Scientist: Our target is a phage tail assembly protein from Chromobacteriaceae, possibly just one domain, and the binder is a nanobody.

Target: MSTKVIPLAFGLKIGADVHKEIEIRQALLGDMMDAENEASVTDPVTYRAALLTQITVRVGTFTGPLTVKMLRGLNPKDWRAISTAMQELENEGEDEQDSASAF

Starting nanobody: QVQLQESGGGLVQAGGSLRLSCAASGTIFSSSRMGWYRQAPGKQREWVAGISSSGFPTYADFVKGRFTISRDNAKNTVFLQMNSLKPEDTAVYYCNRIGAFDLEEAGPWGKGTQVTVSS

Modelled complex:
């Protein structure tokens, strides 16, 4: 199973602490379906945030459940870094015969 | 219509082991992260461990290395293997789904299973 550690330029505040990295794993189809149960795919930022909560291994030293509420203060630059990493992991091992190429 | 039934608790000496089980009804189990929580007398309920629908586990810092969460999707069951138990692990243990938006509204709770660790 692949994981990726993403440095955060501005960091993610959880409680009193600001964390400068996040470790995520590959999203499997089940994780995507689980995220759809939490948020509509017609709200793509919210949906991807919900997906991130399903696949996060840790945020710095924080190993508890990440929530969308915690993500609301995330700087857009850090969000783009995380989102890119999520997409890279999806492409790496999601489906060898990728037939979904929606624009 | 979702039912959550925890079992496997009991009285155990410090250093001992217990295996908790959680039977969940319906199809919601197979599409959800599932977790174990605990509530000691006079304290708030706290998250202990979680497991994704694909079987990826996560743990609170205070239990990492001593507990192992697992799931059997064919039986709609989540387990918590608890080793090296300490008196501070004494609590009622609950299972539930782990929501993405806010931790405190996981939905209806079961009755829980009492774990008591004697010193």
């Amino acid at each position: 199973m692949s994981t990726k550690v993403i440095p955060l330029a501005f960091g993610l505040k959880i409680g009193a602490d600001v964390h400068k990295e996040i470790e995520i794993r590959q999203a499997l189809l089940g994780d995507m379906m689980d995220a759809e149960n939490e948020a509509s795919v017609t709200d793509p930022v919210t949906y991807r945030a919900a997906l991130l909560t399903q696949i996060t291994v840790r945020v710095g030293t924080f190993t508890g459940p990440l929530t969308v509420k915690m993500l609301r203060g995330l700087n857009p630059k850090d969000w783009r870094a995380i989102s890119t990493a999520m997409q890279e992991l999806e492409n790496e091992g999601e489906d060898e015969q990728d037939s979904a190429s929606a624009f | 219509q979702v039912q959550l039934q925890e079992s496997g608790g009991g009285l155990v000496q410090a250093g001992g082991s217990l295996r908790l089980s959680c039977a969940a009804s319906g199809t919601i189990f197979s599409s959800s992260r599932m977790g174990w929580y605990r509530q000691a007398p006079g304290k708030q309920r706290e998250w202990v461990a979680g497991i994704s629908s694909s079987g990826f586990p996560t743990y609170a810092d205070f239990v990492k290395g001593r507990f192992t969460i697992s799931r059997d999707n064919a039986k709609n069951t989540v387990f918590l293997q608890m080793n090296s138990l300490k008196p501070e692990d004494t609590a009622v243990y609950y299972c539930n789904r782990i929501g993405a938006f806010d931790l405190e509204e996981a939905g209806p709770w079961g009755k829980g299973t009492q774990v008591t660790v004697s010193s």

Where does it sit?

Colleague: On a patch of target helices, strands and loops that includes acidic Asp31, Asp34 and Glu38, basic Arg25 and Lys69, and the stretch from Thr63 to Val68. Numbering is sequential along each chain, not an antibody scheme. Structures and outcomes alike are computed, not measured, with binding changes taken from a model's assessment of each predicted interface.

Scientist: Each step modifies the reference, the best nanobody so far. What does F56Y/L103I do?

Colleague: It is predicted to be harmless, but the reference stays. In CDR2, Tyr56 keeps the phenylalanine's packing on target Met1 and Arg25 but loses Val57. In CDR3, Ile103 gives up the leucine's contacts with target Pro65 and Thr67.

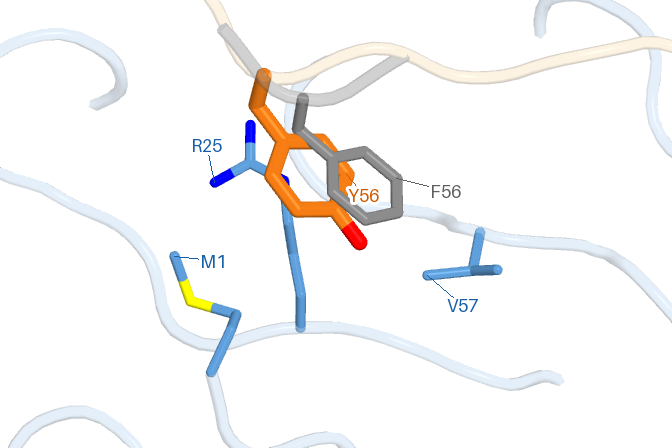
F56Y beside target Met1, Arg25 and Val57, with the old side chain gray, the new one orange and target residues blue. Throughout, dashed lines are the polar contacts of just the one model drawn; the text follows the consensus of the predictions, so the two can differ.

Scientist: And S31T/F101I?

Colleague: Predicted binding is about the same, so neither is kept. CDR1's Thr31 still hydrogen-bonds to target Asn37, though no longer through its backbone. CDR3's Ile101 trades the ring's packing on target Glu38, Ala39 and Thr46 for backbone hydrogen bonds with Val68 and Lys69, while still touching Val68.

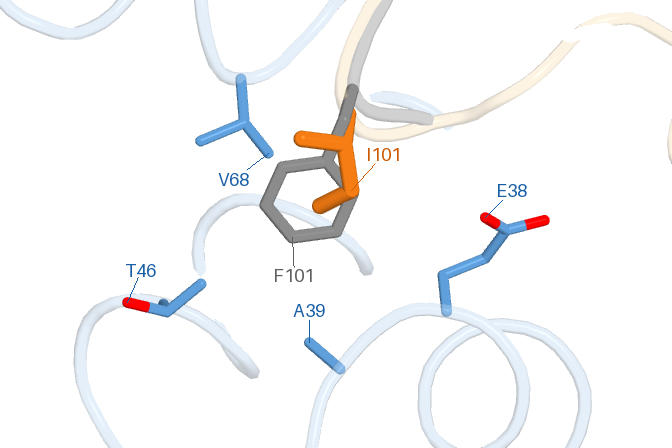
F101I with target Glu38, Ala39, Thr46 and Val68.

Scientist: What about I98M/L103F, both in CDR3?

Colleague: The pair is computed to be neutral and is set aside. Met98 rests on target Pro65, which the isoleucine only grazes, while Phe103 loses Pro65 and Thr67. The gain and loss may cancel.

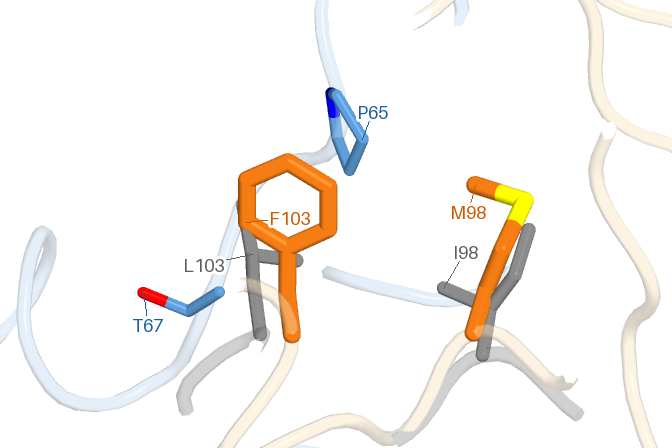
I98M and L103F near target Pro65 and Thr67.

Scientist: How does S54T/F101I fare?

Colleague: It outperforms in silico and becomes the reference. CDR2's Ser54 hardly reaches the target, whereas threonine, with its extra methyl, packs against target Leu28 and Gly30 and hydrogen-bonds to Asp31. Ile101 again exchanges ring packing for backbone bonds, and the binder's Asp102 gains packing on target Lys69. This step alone cannot divide the credit.

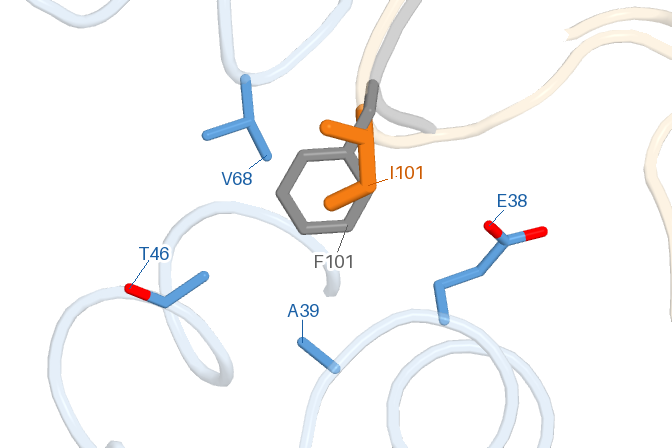
F101I among target Glu38, Ala39, Thr46 and Val68.

Scientist: What does G99S do in CDR3?

Colleague: Predicted binding hardly moves, and glycine stays. Either residue only brushes target Glu38 and Thr67, so the hydroxyl finds no steady partner there.

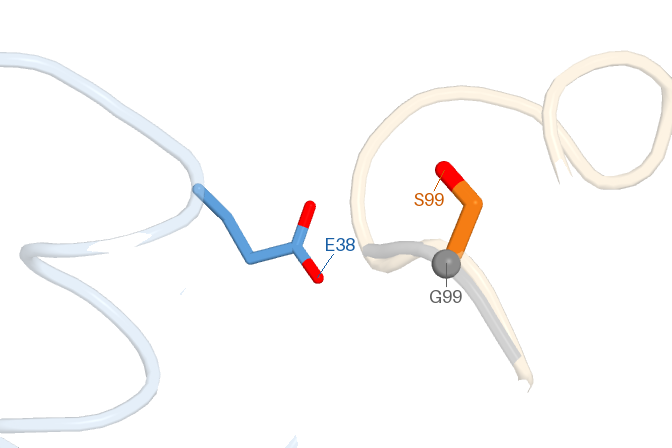
G99S near target Glu38.

Scientist: And S52G, in CDR2?

Colleague: That is predicted to be harmful, so serine stays. Ser52 hydrogen-bonds to target Arg25 in the starting design, but by now only skims Arg25, Asp31 and Gln54. Glycine loses even that. Such light contacts explain little; added flexibility may unsettle the loop.

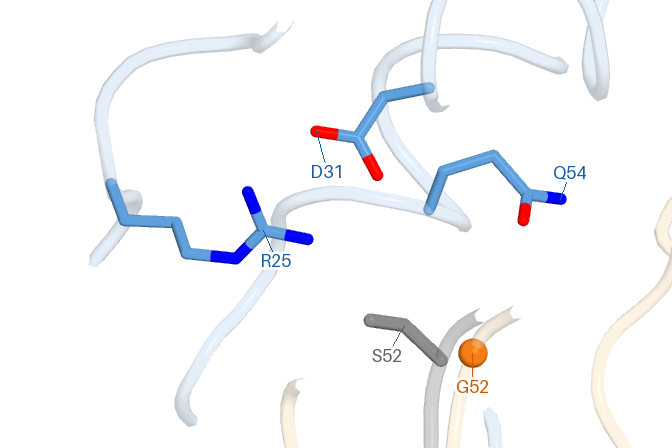
S52G with target Arg25, Asp31 and Gln54.

Scientist: What about its neighbor, S53G?

Colleague: Predicted binding is stronger, making this the new reference. The serine's hydrogen bond to target Asp34 disappears, but the binder's Ser31 gains one to Asn37, and Ala100 gains a backbone bond to Glu38. Binder Thr54 shifts its packing from Leu28 to Asp31. Removing the side chain perhaps lets the loops settle more closely.

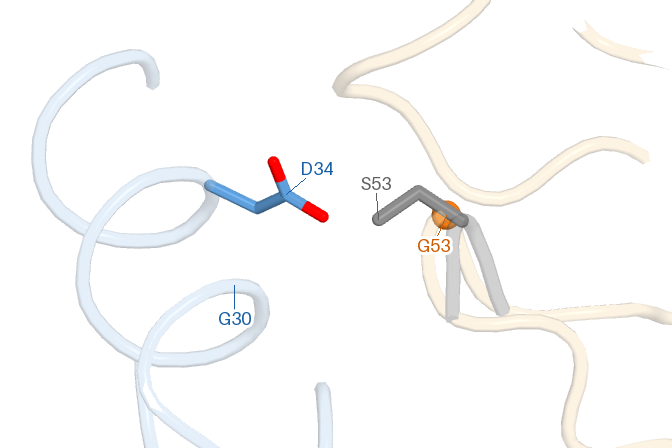
S53G beside target Gly30 and Asp34.

Scientist: Next is S30T/T54Y.

Colleague: That variant is expected to be a much weaker binder and is dropped. CDR1's Thr30 loses a faint contact with target Asp34. Tyr54 reaches target Leu28 but forfeits the threonine's packing on Gly30 and Asp31 and its hydrogen bond to Asp31. The ring may be too bulky, though neither substitution is tested alone.

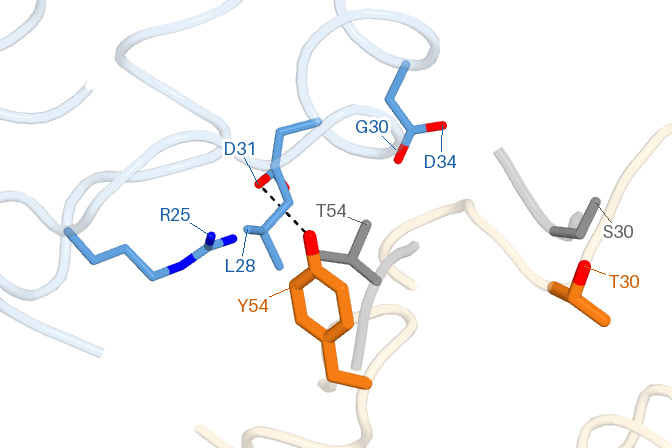
S30T and T54Y with target Arg25, Leu28, Gly30, Asp31 and Asp34.

Scientist: How about P57K?

Colleague: It is predicted to be harmless, with no gain to carry forward. Neither proline nor lysine at this CDR2 position makes lasting contact with the target.

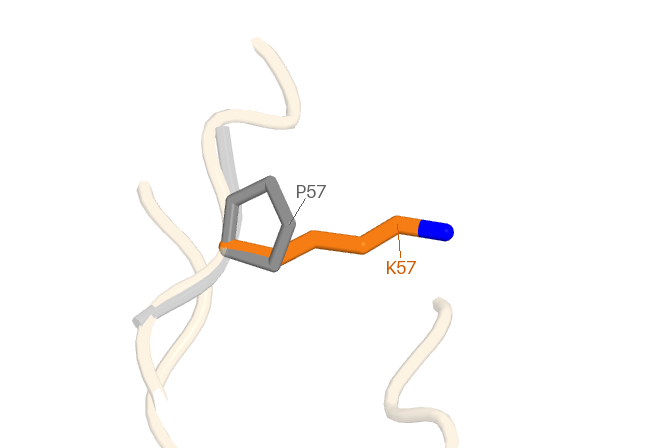
P57K, with no target residue near enough to draw.

Scientist: And R33N, in CDR1?

Colleague: It underperforms in silico, so arginine remains. Arg33 hydrogen-bonds to the backbone of target Thr53 and Leu66 and lies against Thr53 and Gln54. Asparagine offers only a hydrogen bond to Gln54, probably being too short to bridge those two parts of the target.

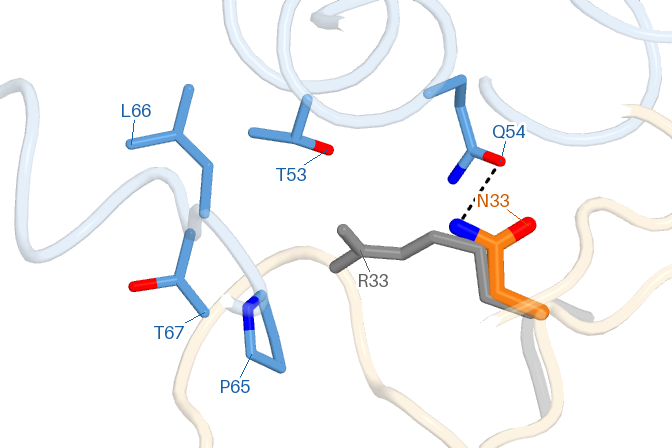
R33N with target Thr53, Gln54, Pro65, Leu66 and Thr67.

Scientist: What happens with I98W?

Colleague: It is computed to be strongly unfavorable and is discarded. Both the binder's isoleucine and the tryptophan sit against target Pro65, so the contacts don't explain it. Since methionine is tolerated in an earlier pair, the large, rigid indole may be hard to accommodate.

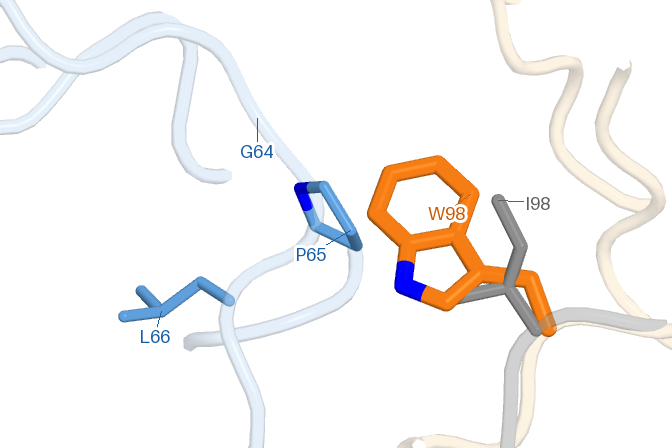
I98W near target Gly64, Pro65 and Leu66.

Scientist: What about I101F, restoring the original residue?

Colleague: Predicted binding is essentially unchanged, and isoleucine stays. The ring regains target Glu38, Ala39 and Thr46, and the backbone keeps its bond with Lys69 but loses the one with Val68. The two residues look interchangeable, which suggests that Thr54 drives the earlier gain from S54T/F101I.

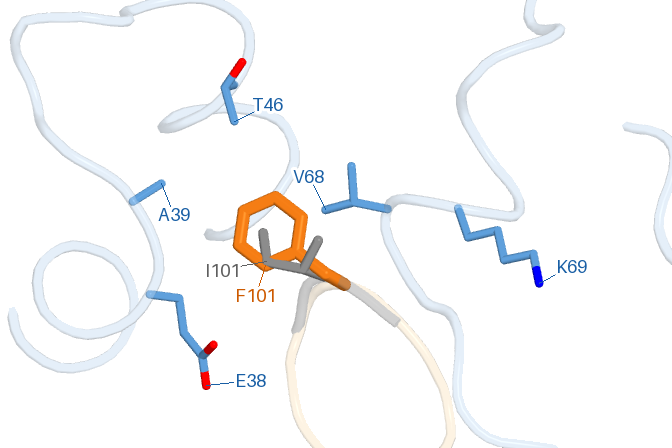
I101F with target Glu38, Ala39, Thr46, Val68 and Lys69.

Scientist: And R33S/Y59S?

Colleague: Predicted binding is far weaker, so both are rejected. The model cannot place this nanobody reliably, leaving no new contacts to read. In the reference, Arg33 links target Thr53 and Leu66, and CDR2's Tyr59 bonds through its backbone to target Thr63. Shortening Arg33 plausibly contributes, given R33N, but Ser59 may too.

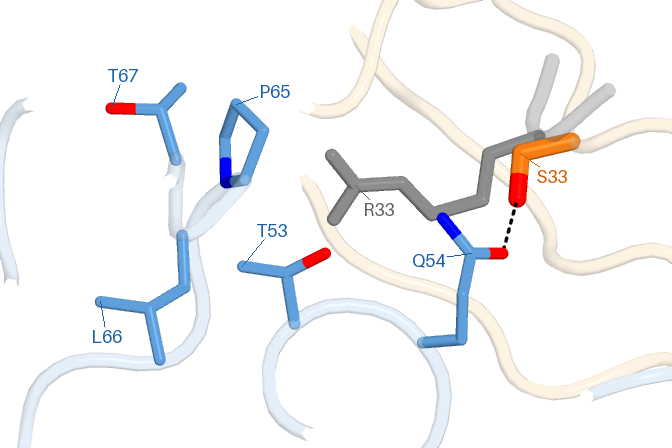
R33S with target Thr53, Gln54, Pro65, Leu66 and Thr67.

Scientist: What does Y59L do by itself?

Colleague: It is computed to be neutral, and tyrosine stays. Leucine preserves the hydrogen bond to target Thr63, which comes from the binder's backbone and so needs no aromatic ring.

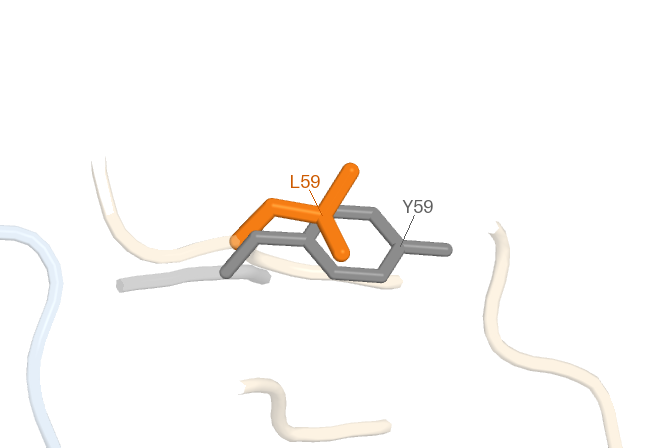
Y59L, with no target residue close enough to show.

Scientist: How does I98L/A100R fare?

Colleague: It underperforms badly in silico and is not kept. No trustworthy binding arrangement emerges. In the reference, Ile98 touches target Pro65, while Ala100 nestles against target Glu38 and Ala50 and makes backbone bonds to Glu38 and Val68. Arginine might overcrowd that space despite the nearby acid, but the leucine cannot be ruled out.

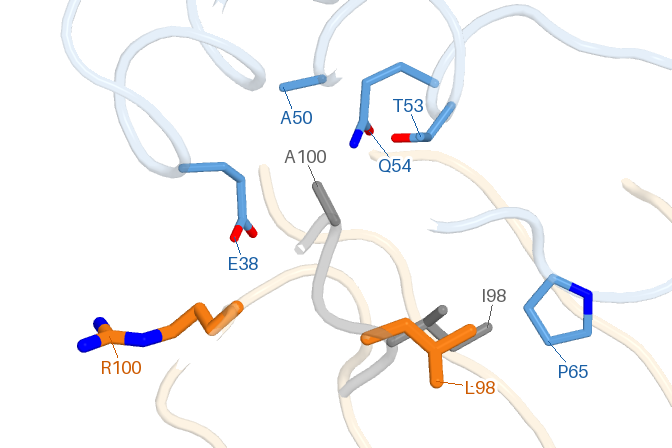
I98L and A100R, laid onto the earlier design's pose, with target Glu38, Ala50, Thr53, Gln54 and Pro65.

Scientist: And G99S/A106S, both in CDR3?

Colleague: The pair is predicted to be helpful and becomes the reference. Ser99, like glycine, only grazes target Glu38 and Thr67, and position 106 has no stable target contact before or after. The contacts don't account for the gain. G99S alone is neutral on an earlier reference, so Ser106 or the combination may influence the loop's shape.

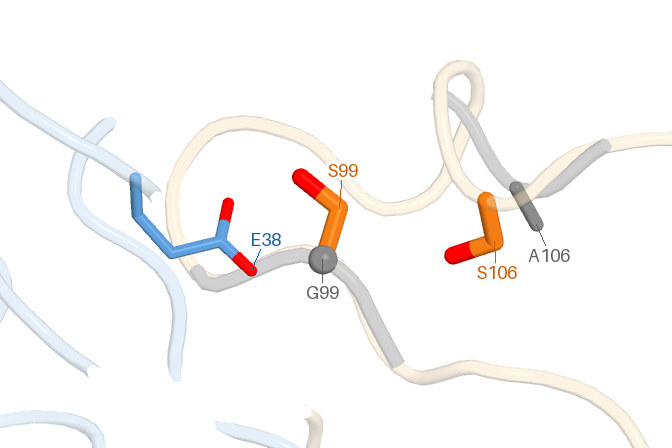
G99S and A106S, with target Glu38.

Scientist: What about T54D/S99Q?

Colleague: It is expected to be a far weaker binder, so the reference stands. Asp54 replaces the threonine's packing and hydrogen bond with a negative charge beside target Asp31, a likely repulsion. Gln99 stays peripheral, though it could contribute. Elsewhere, binder Phe56 gains packing on target Leu28, and Ala100 on Ala50 and Thr53. But the binder loses Arg33's bond to Leu66, Arg97's salt bridge with Glu38 and Ile101's backbone bond with Val68.

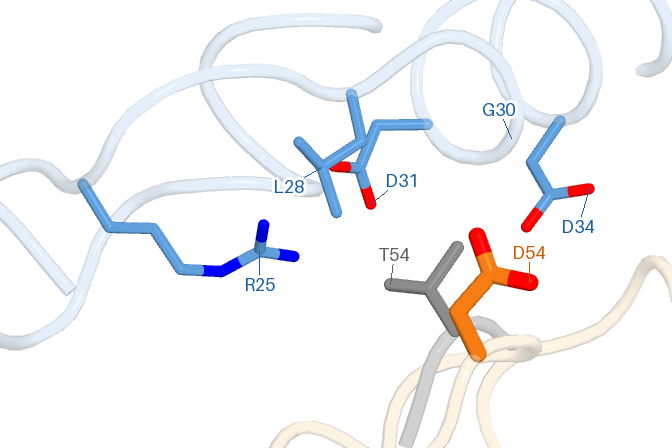
T54D with target Arg25, Leu28, Gly30, Asp31 and Asp34.

Scientist: Which design comes out best overall?

Colleague: The one carrying S53G/S54T/G99S/F101I/A106S. Its predicted binding is much stronger than the starting nanobody's, and its interface is modelled with confidence.

Final nanobody: QVQLQESGGGLVQAGGSLRLSCAASGTIFSSSRMGWYRQAPGKQREWVAGISGTGFPTYADFVKGRFTISRDNAKNTVFLQMNSLKPEDTAVYYCNRISAIDLEESGPWGKGTQVTVSS

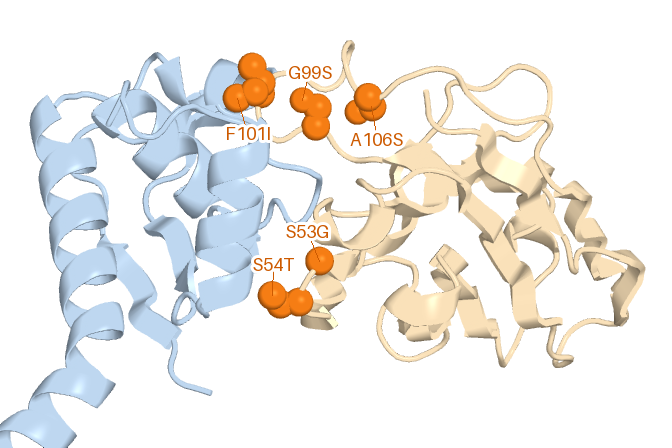
The final complex, with the target pale blue, the binder pale orange and side chains that differ from the start as orange spheres.

Scientist: So what does this target want from a binder?

Colleague: The predictions favor a long hydrogen-bond donor, arginine, at binder position 33, reaching the backbone of target Thr53 and Leu66. In CDR2 they favor serine at 52, glycine at 53 and a compact, uncharged threonine at 54 against target Gly30 and Asp31.

In CDR3, they favor small Ala100 and hydrophobic isoleucine or phenylalanine at 101, with backbone bonds to target Val68 or Lys69, plus moderately sized Ile98 on Pro65. The serines at 99 and 106 help as a pair, for unclear reasons.

Binder Arg97 and Asp102 complement the charges of target Glu38 and Lys69, and framework Trp47 covers Thr63 to Pro65, though none of these three is varied. Binder positions 31, 56, 57, 59 and 103 tolerate some change.

The predictions argue against shortening Arg33, glycine at 52 and tryptophan at 98. With less certainty, because they come from paired substitutions, they also argue against a bulky or acidic residue at 54 and arginine at 100.